A tryptophan, with its broad indole ring, sits in a loop of today's target, a DUF503 domain-containing protein from Savagea. Our binder was an antibody Fv, numbered sequentially along each chain. Nothing was measured in a lab: every structure and every effect you will hear about was computed.

Here is the target: MIVSYECTFFIPAVHSLKAKRSIVQRMVQRARQRYNVSVSEVDFQDVWQRATIAVVAVSETKAVAEREVERVLALFESEVEWELTELVKDYF

And here is the starting antibody: VH: QVQLVESGPEMRKPGESLKISCKTSGYNFIKYYIAWVRQLPGKGLQWMGIIDPDDGFIRYHPSVQGHVTMSTDSSLTTAYLQWSSLKASDTGIYYCARFSDDDDRPAGLDSWGQGTLVTVSS VL: DIQLTQSPDSLAVSLGERATINCKSSQSLLFSSNGKNYLAWYQHKSGQPPKLLFFWASTRYSGVSDRFSGSGSGTDFTLTIDNLQAEDVALYYCQHLYELPLNFGQGTKLEIK

Backbone model:
């Protein structure tokens, strides 16, 4: 069972592409280290104040996989002034 | 002193490959993006793309995506622009420049190479 | 993509007079987080690489004459050259640094009348 979230954030404190990439890279690495997920920035790489991050987990059940992905979303929402603006969930 | 020194003029035929270079000195190479900017005959300045020497992040202008390749060698503090198959419409002058968008640096292309003339003709 | 439109495409100005070049952006270049407009101006003389004149719309780059000034905010920006000199004959470009791609304006040719 596979659970996939695409999470789009607005990051109003950032006005530098390098600063945005550094923050996003740090959060992606933190998610990989702490949880059993695949995670990457997948959209808005060209925009200073937006990022879409895809988070995917696989497990025996949808419930277990979704719990891991939800923990990653909570991590992102707890960090700095990240504002979730769009969330797309897919289950396979 | 900050310097960007580009490789010399090139003459090629359509379909040939080419790699031009931009050797930098006098600053911390990984603290700035390298931008490539071209001027085609009778045209203004056109931004082609940027590369971050720190982590290899690359973005191309859509008009050159898939036609050129940017790269860097941090040990040589050098950036490269490469074509696998030149077209006559590639004839022009190619500049490298450094760019930073950090608050403590100028938000612009503050140092430029001298330009590389590329001539592509039958 | 953000587009920059310069006006006029060319102008001729008498020595000692004022030249005014406008740049309009298809969207705002202002980041409210730091209050800065991410617009730069360049001078491009024949046979030389471009030279940065201004960044953040109105901040003069080191070594640029005080006869030059940059102004504007949001979508409308102006480069002004007072007391025009013969060495000011060049192409002038605006460029935004707000998001990728970092497009230039089409350029403005400045000539002596």

We began with heavy-chain D101V and D103E in CDR-H3. The starting antibody had no reliable placement on the target, so neither aspartate had known partners. The pair was predicted to hurt binding. This variant could not be placed either, leaving no contacts to explain why.

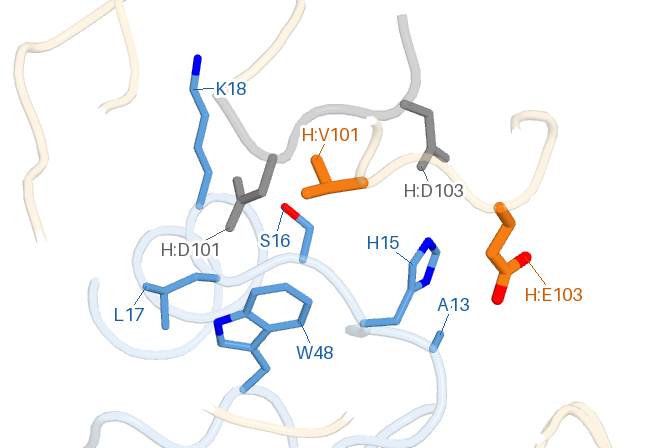
Heavy-chain D101V and D103E are shown near target Ser16, Leu17 and Trp48, with old side chains gray, new ones orange and target residues blue. Each close-up shows one of several predicted models, with close polar atoms joined by dashes; the text counts only contacts that most of the models share.

Next came heavy-chain D103V and light-chain L100N, again at positions without assignable contacts. Adding them was expected to weaken binding. The placement stayed uncertain, and so did the cause.

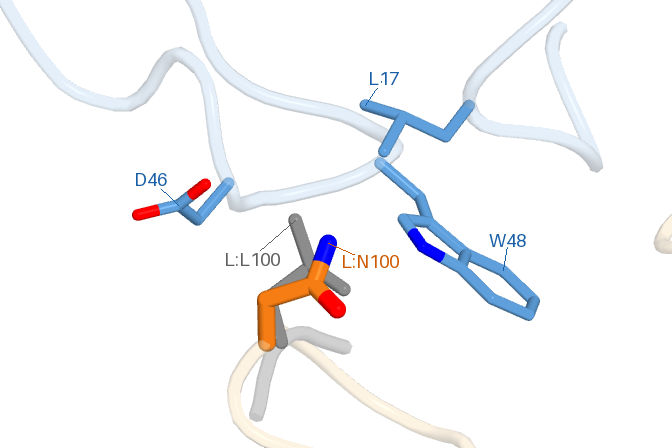
Light-chain L100N is shown with target Leu17, Asp46 and Trp48.

Light-chain S33T in CDR-L1 and E99M in CDR-L3 were made on the same unplaced start. This variant showed far better predicted binding and became the running best. Light-chain Thr33 lay against target Pro12 and His15 and hydrogen-bonded to His15 and Gln49, while light-chain Met99 grazed target Asp46, Val47 and Trp48. Threonine's extra methyl may have improved the fit, and removing glutamate may have eased repulsion from Asp46, but neither replacement was tested alone.

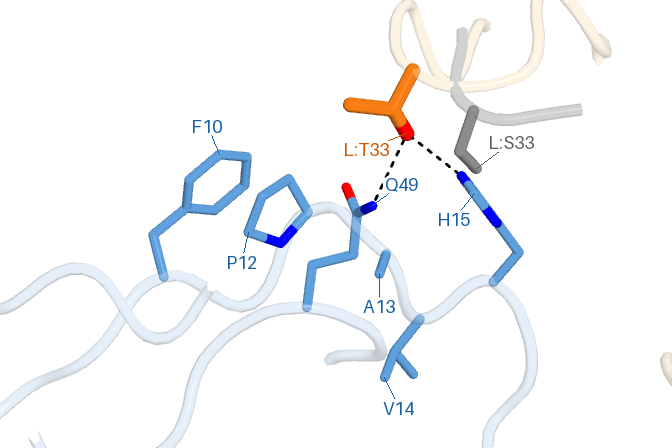
Light-chain S33T is shown with target Pro12, His15 and Gln49.

On that background came heavy-chain Y33I and D101F. Tyr33 had rested on target Leu17 and Lys18, hydrogen-bonding to Arg21 and the Lys18 backbone. Asp101 had touched target Ser16 and Trp48, hydrogen-bonding to Trp48 and the Leu17 backbone. The pair badly hurt modelled binding. The antibody lost its defined placement, plausibly because hydrocarbon side chains cannot make those bonds.

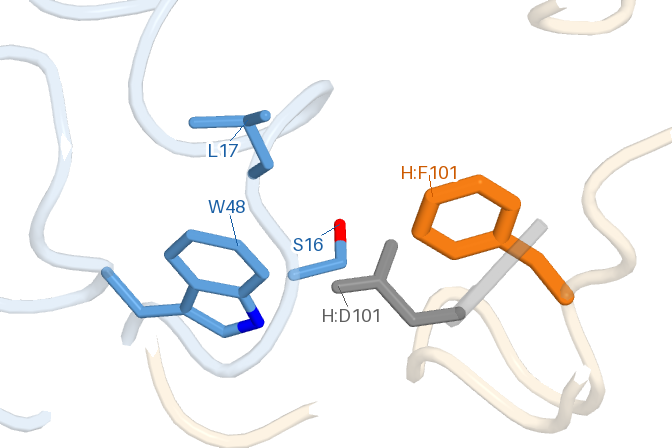
Heavy-chain D101F is overlaid on the earlier pose beside target Ser16, Leu17 and Trp48.

Light-chain N34R and Y38T changed an asparagine lying against target His15 and a tyrosine bonded to its backbone. Adding them weakened computed binding. Arg34 gained a hydrogen bond to His15, but Thr38 made no lasting contact, and light-chain Thr33 traded its bonds to target His15 and Gln49 for one to the Pro12 backbone. Threonine at 38 was probably too short to reach.

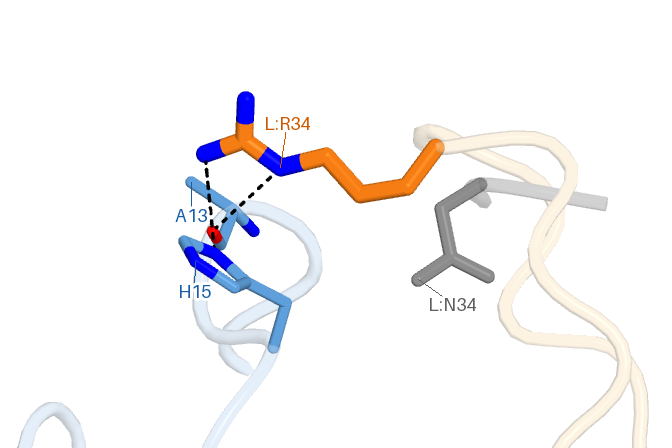
Light-chain N34R is shown with target Ala13 and His15.

Heavy-chain F57W and light-chain Y38K replaced a CDR-H2 phenylalanine resting on target Arg21 and that same tyrosine. The variant showed much better predicted binding and became the running best. Trp57 covered target Leu17 as well as Arg21, and Lys38 kept the His15 backbone bond. The larger ring probably buried more surface, while lysine offered a long hydrogen-bond donor, though we cannot divide the credit.

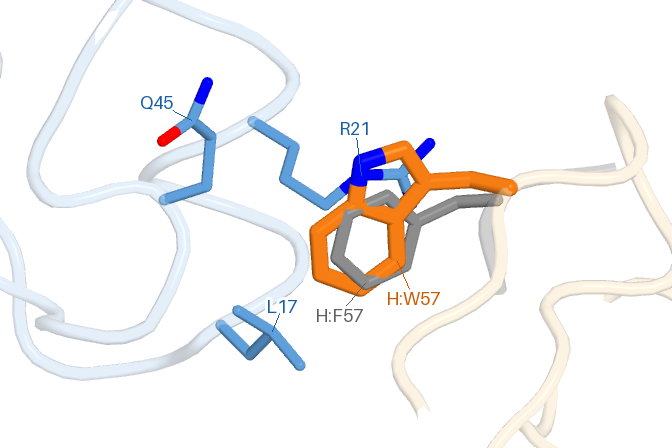
Heavy-chain F57W is shown with target Leu17, Arg21 and Gln45.

Now consider heavy-chain D55Q with light-chain L100G. Asp55 had formed a salt bridge with target Arg21 and a hydrogen bond with Gln25, and Leu100 had nestled against target Asp46 and Trp48. In the prediction, these replacements greatly hurt binding. Gln55 kept the hydrogen bond and Gly100 kept a backbone bond to Asp46, but the salt bridge and leucine packing vanished. Arg21 also lost its bonds to heavy-chain Tyr33 and Asp52. Lost charge pairing, lost bulk or both could have been responsible.

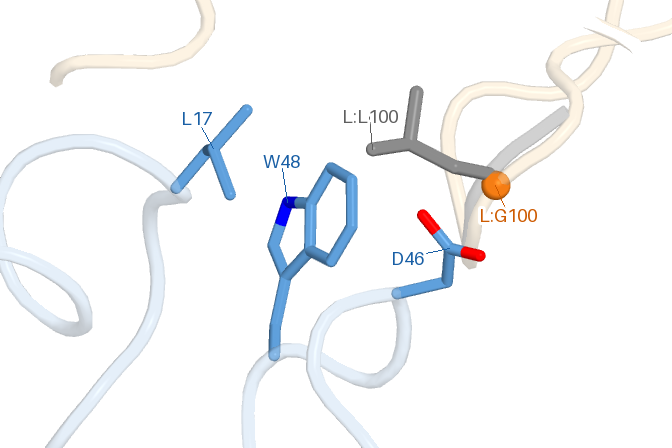
Light-chain L100G is shown with target Leu17, Asp46 and Trp48.

Light-chain F31Y and L100I altered that leucine and a phenylalanine touching target His15, Trp48 and Gln49. Adding them was expected to loosen binding. Both new residues kept the old contacts, and only the packing of heavy-chain Asp101 against target Trp48 disappeared, so the contacts explained little.

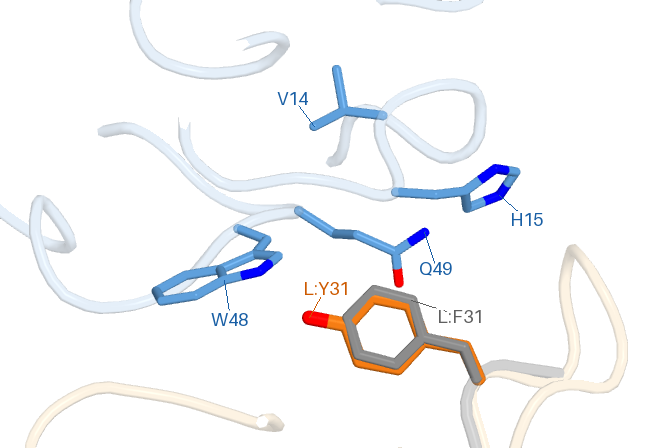
Light-chain F31Y is shown with target His15, Trp48 and Gln49.

Heavy-chain Y33V and light-chain L102N replaced the tyrosine contacting target Leu17, Lys18 and Arg21, and a leucine skimming Trp48. This variant showed essentially unchanged predicted binding and was not kept. Val33 only brushed the target, and Asn102 had no stable partner. Heavy-chain Asp52 lost its Arg21 bridge and Asp101 its Trp48 packing. Those contacts and the tyrosine were apparently dispensable, perhaps offset by a new bond from the heavy-chain Ile30 backbone to target Lys18.

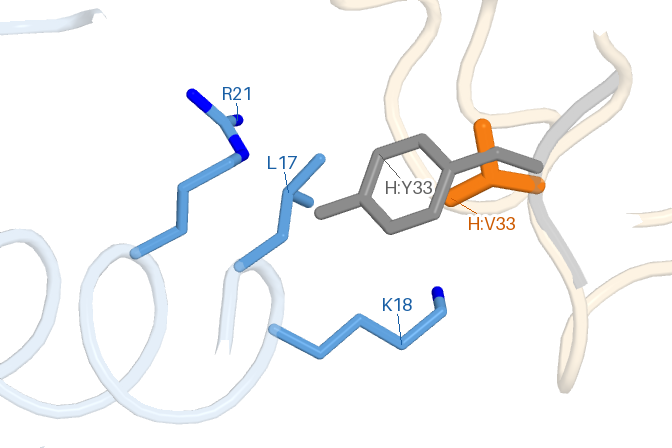
Heavy-chain Y33V is shown with target Leu17, Lys18 and Arg21.

Then came heavy-chain D102S and light-chain Y98R. Asp102 had hydrogen-bonded to target Ser16, while Tyr98 had scarcely reached Trp48. The pair hurt computed binding severely. Ser102 lost the bond, and Arg98 remained peripheral. The missing carboxylate may have mattered, although the added positive charge could have too.

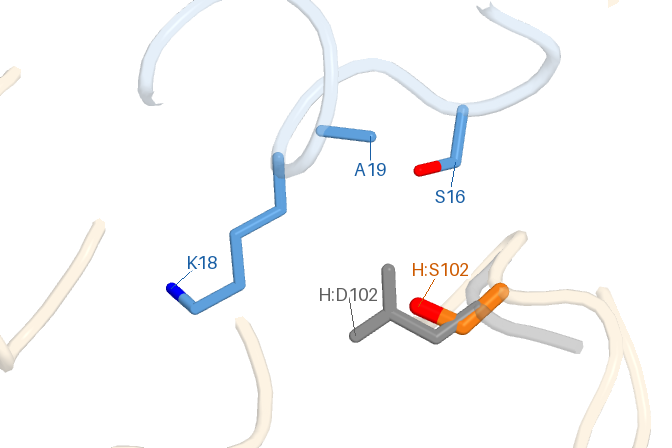
Heavy-chain D102S is shown with target Ser16, Lys18 and Ala19.

Heavy-chain D101N and light-chain L100R changed two residues that lay against target Trp48. Adding them was predicted to make binding far weaker, and no dependable placement remained. Asparagine has aspartate's shape without its charge, so that charge may have mattered, or arginine may have suited the leucine's niche poorly.

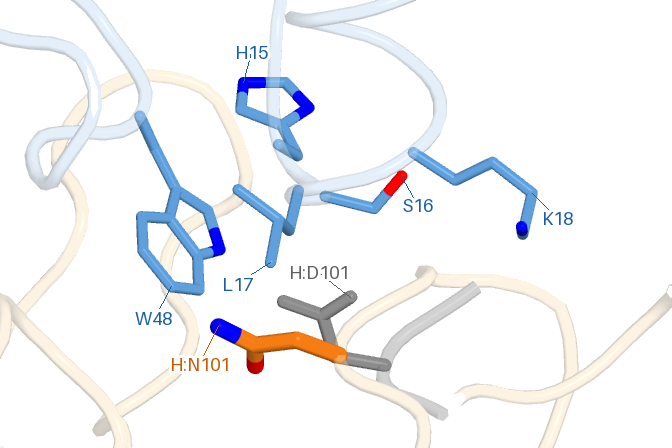
Heavy-chain D101N is overlaid on the earlier pose beside target Ser16, Leu17 and Trp48.

Heavy-chain Y33D and D101T revisited the tyrosine on target Leu17 and Lys18 and the aspartate bonded to Leu17 and Trp48. The variant showed far poorer modelled binding and could not be placed reliably. Since valine had been tolerated at 33, losing Asp101 seemed the likelier cause, though a charge beside Leu17 may also have cost something.

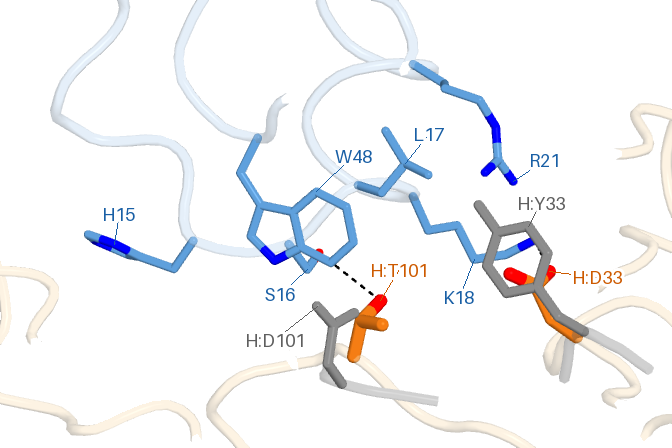
Heavy-chain Y33D and D101T are shown with target Leu17, Lys18, Arg21 and Trp48.

Heavy-chain R59G and light-chain K38I replaced an arginine salt-bridged to target Asp46 and the lysine bonded to the His15 backbone. Together they hurt predicted binding greatly, leaving the pose unresolved. Neither new side chain could supply those polar links, which probably explained the loss.

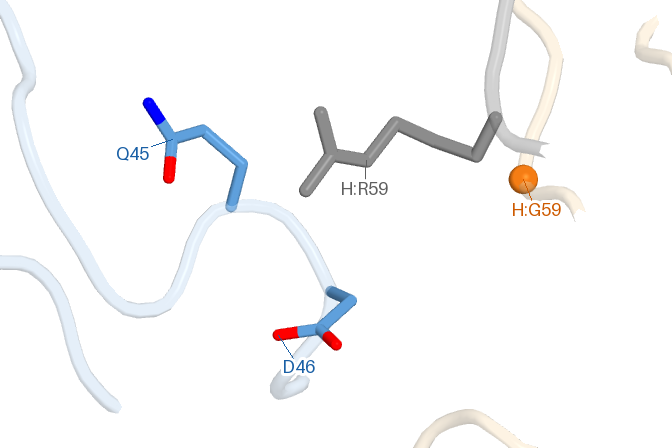
Heavy-chain R59G is shown with target Gln45 and Asp46.

Heavy-chain D102R and light-chain Y98V returned to the partner of target Ser16 and the tyrosine at the edge of Trp48. Adding them was expected to weaken binding sharply. Both new residues made only glancing contact, and a new salt bridge from heavy-chain Asp54 to target Lys18 did not compensate. The Ser16 bond was again missing, which suggested it mattered.

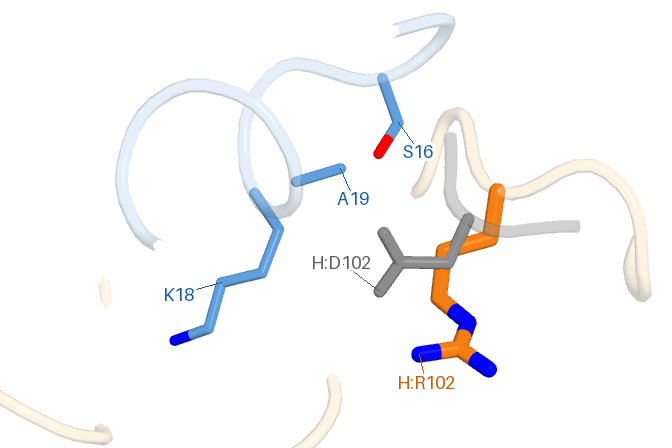
Heavy-chain D102R is shown with target Ser16, Lys18 and Ala19.

Heavy-chain D52I and light-chain Y98R changed an aspartate bridging target Lys18 and Arg21, along with that same tyrosine. This variant showed much poorer computed binding. Ile52 made neither bridge, Arg98 just grazed Trp48, and heavy-chain Tyr33 and Asp102 lost their hydrogen bonds. A hydrocarbon probably suited two positive charges badly, but Y98R appeared in two large losses and may share the blame.

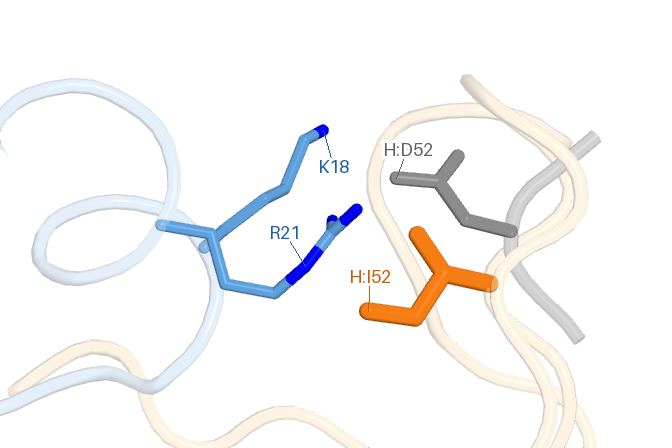
Heavy-chain D52I is shown with target Lys18 and Arg21.

Heavy-chain D101I and light-chain L100R again replaced the two neighbours of target Trp48. They were predicted to hurt binding heavily, and the pose became uncertain. Isoleucine's side chain cannot accept hydrogen bonds, a plausible cause that we cannot separate from the arginine.

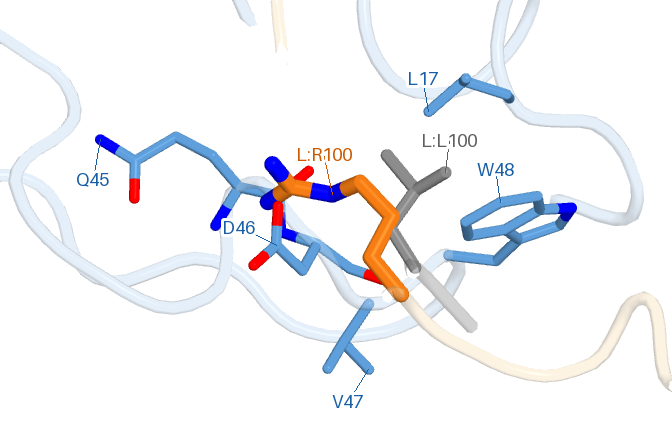
Light-chain L100R is overlaid on the earlier pose beside target Asp46, Val47 and Trp48.

Heavy-chain D102E and light-chain N34R changed partners of target Ser16 and His15, respectively. Adding them made modelled binding weaker. Glu102 kept the Ser16 bond and Arg34 added one to His15, so the contacts did not account for the decline.

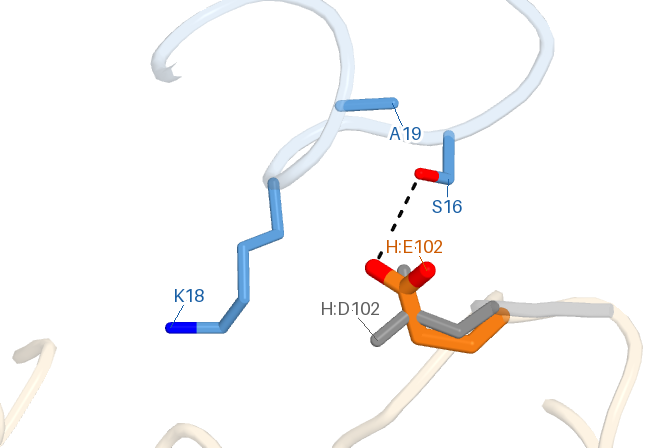
Heavy-chain D102E is shown with target Ser16, Lys18 and Ala19.

The best design overall carried heavy-chain F57W and light-chain S33T, Y38K and E99M. Its predicted binding was far better than the start's, with moderate confidence in the interface.

Here is its sequence: VH: QVQLVESGPEMRKPGESLKISCKTSGYNFIKYYIAWVRQLPGKGLQWMGIIDPDDGWIRYHPSVQGHVTMSTDSSLTTAYLQWSSLKASDTGIYYCARFSDDDDRPAGLDSWGQGTLVTVSS VL: DIQLTQSPDSLAVSLGERATINCKSSQSLLFSTNGKNKLAWYQHKSGQPPKLLFFWASTRYSGVSDRFSGSGSGTDFTLTIDNLQAEDVALYYCQHLYMLPLNFGQGTKLEIK

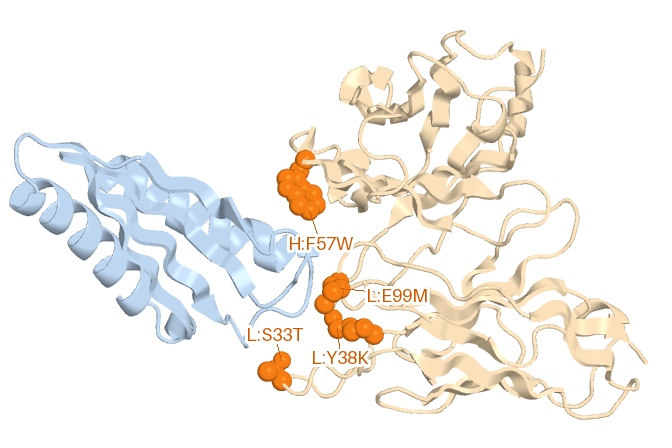
The final complex is shown with the target pale blue, the binder pale orange and the replaced side chains as orange spheres.

So what did this target want? Bearing in mind that replacements always came in pairs, the predictions favored aspartates at heavy-chain 52 and 55, facing the basic patch of target Lys18 and Arg21, with heavy-chain Trp57 covering Leu17 and Arg21 and heavy-chain Arg59 pairing with Asp46. They also favored heavy-chain Asp101, bonding to target Trp48 and the Leu17 backbone, and heavy-chain Asp102, bonding to Ser16.

Around target His15, they favored light-chain Phe31 and Asn34 for packing, a small hydroxyl-bearing threonine at 33 and a long donor such as lysine at 38. Against target Asp46, Val47 and Trp48, they favored hydrophobic light-chain Met99 and Leu100. Heavy-chain 33 and light-chain 102 allowed some freedom. The changes to avoid, by these predictions, were stripping those heavy-chain charges, shortening light-chain 38, and putting arginine at light-chain 34, 98 or 100.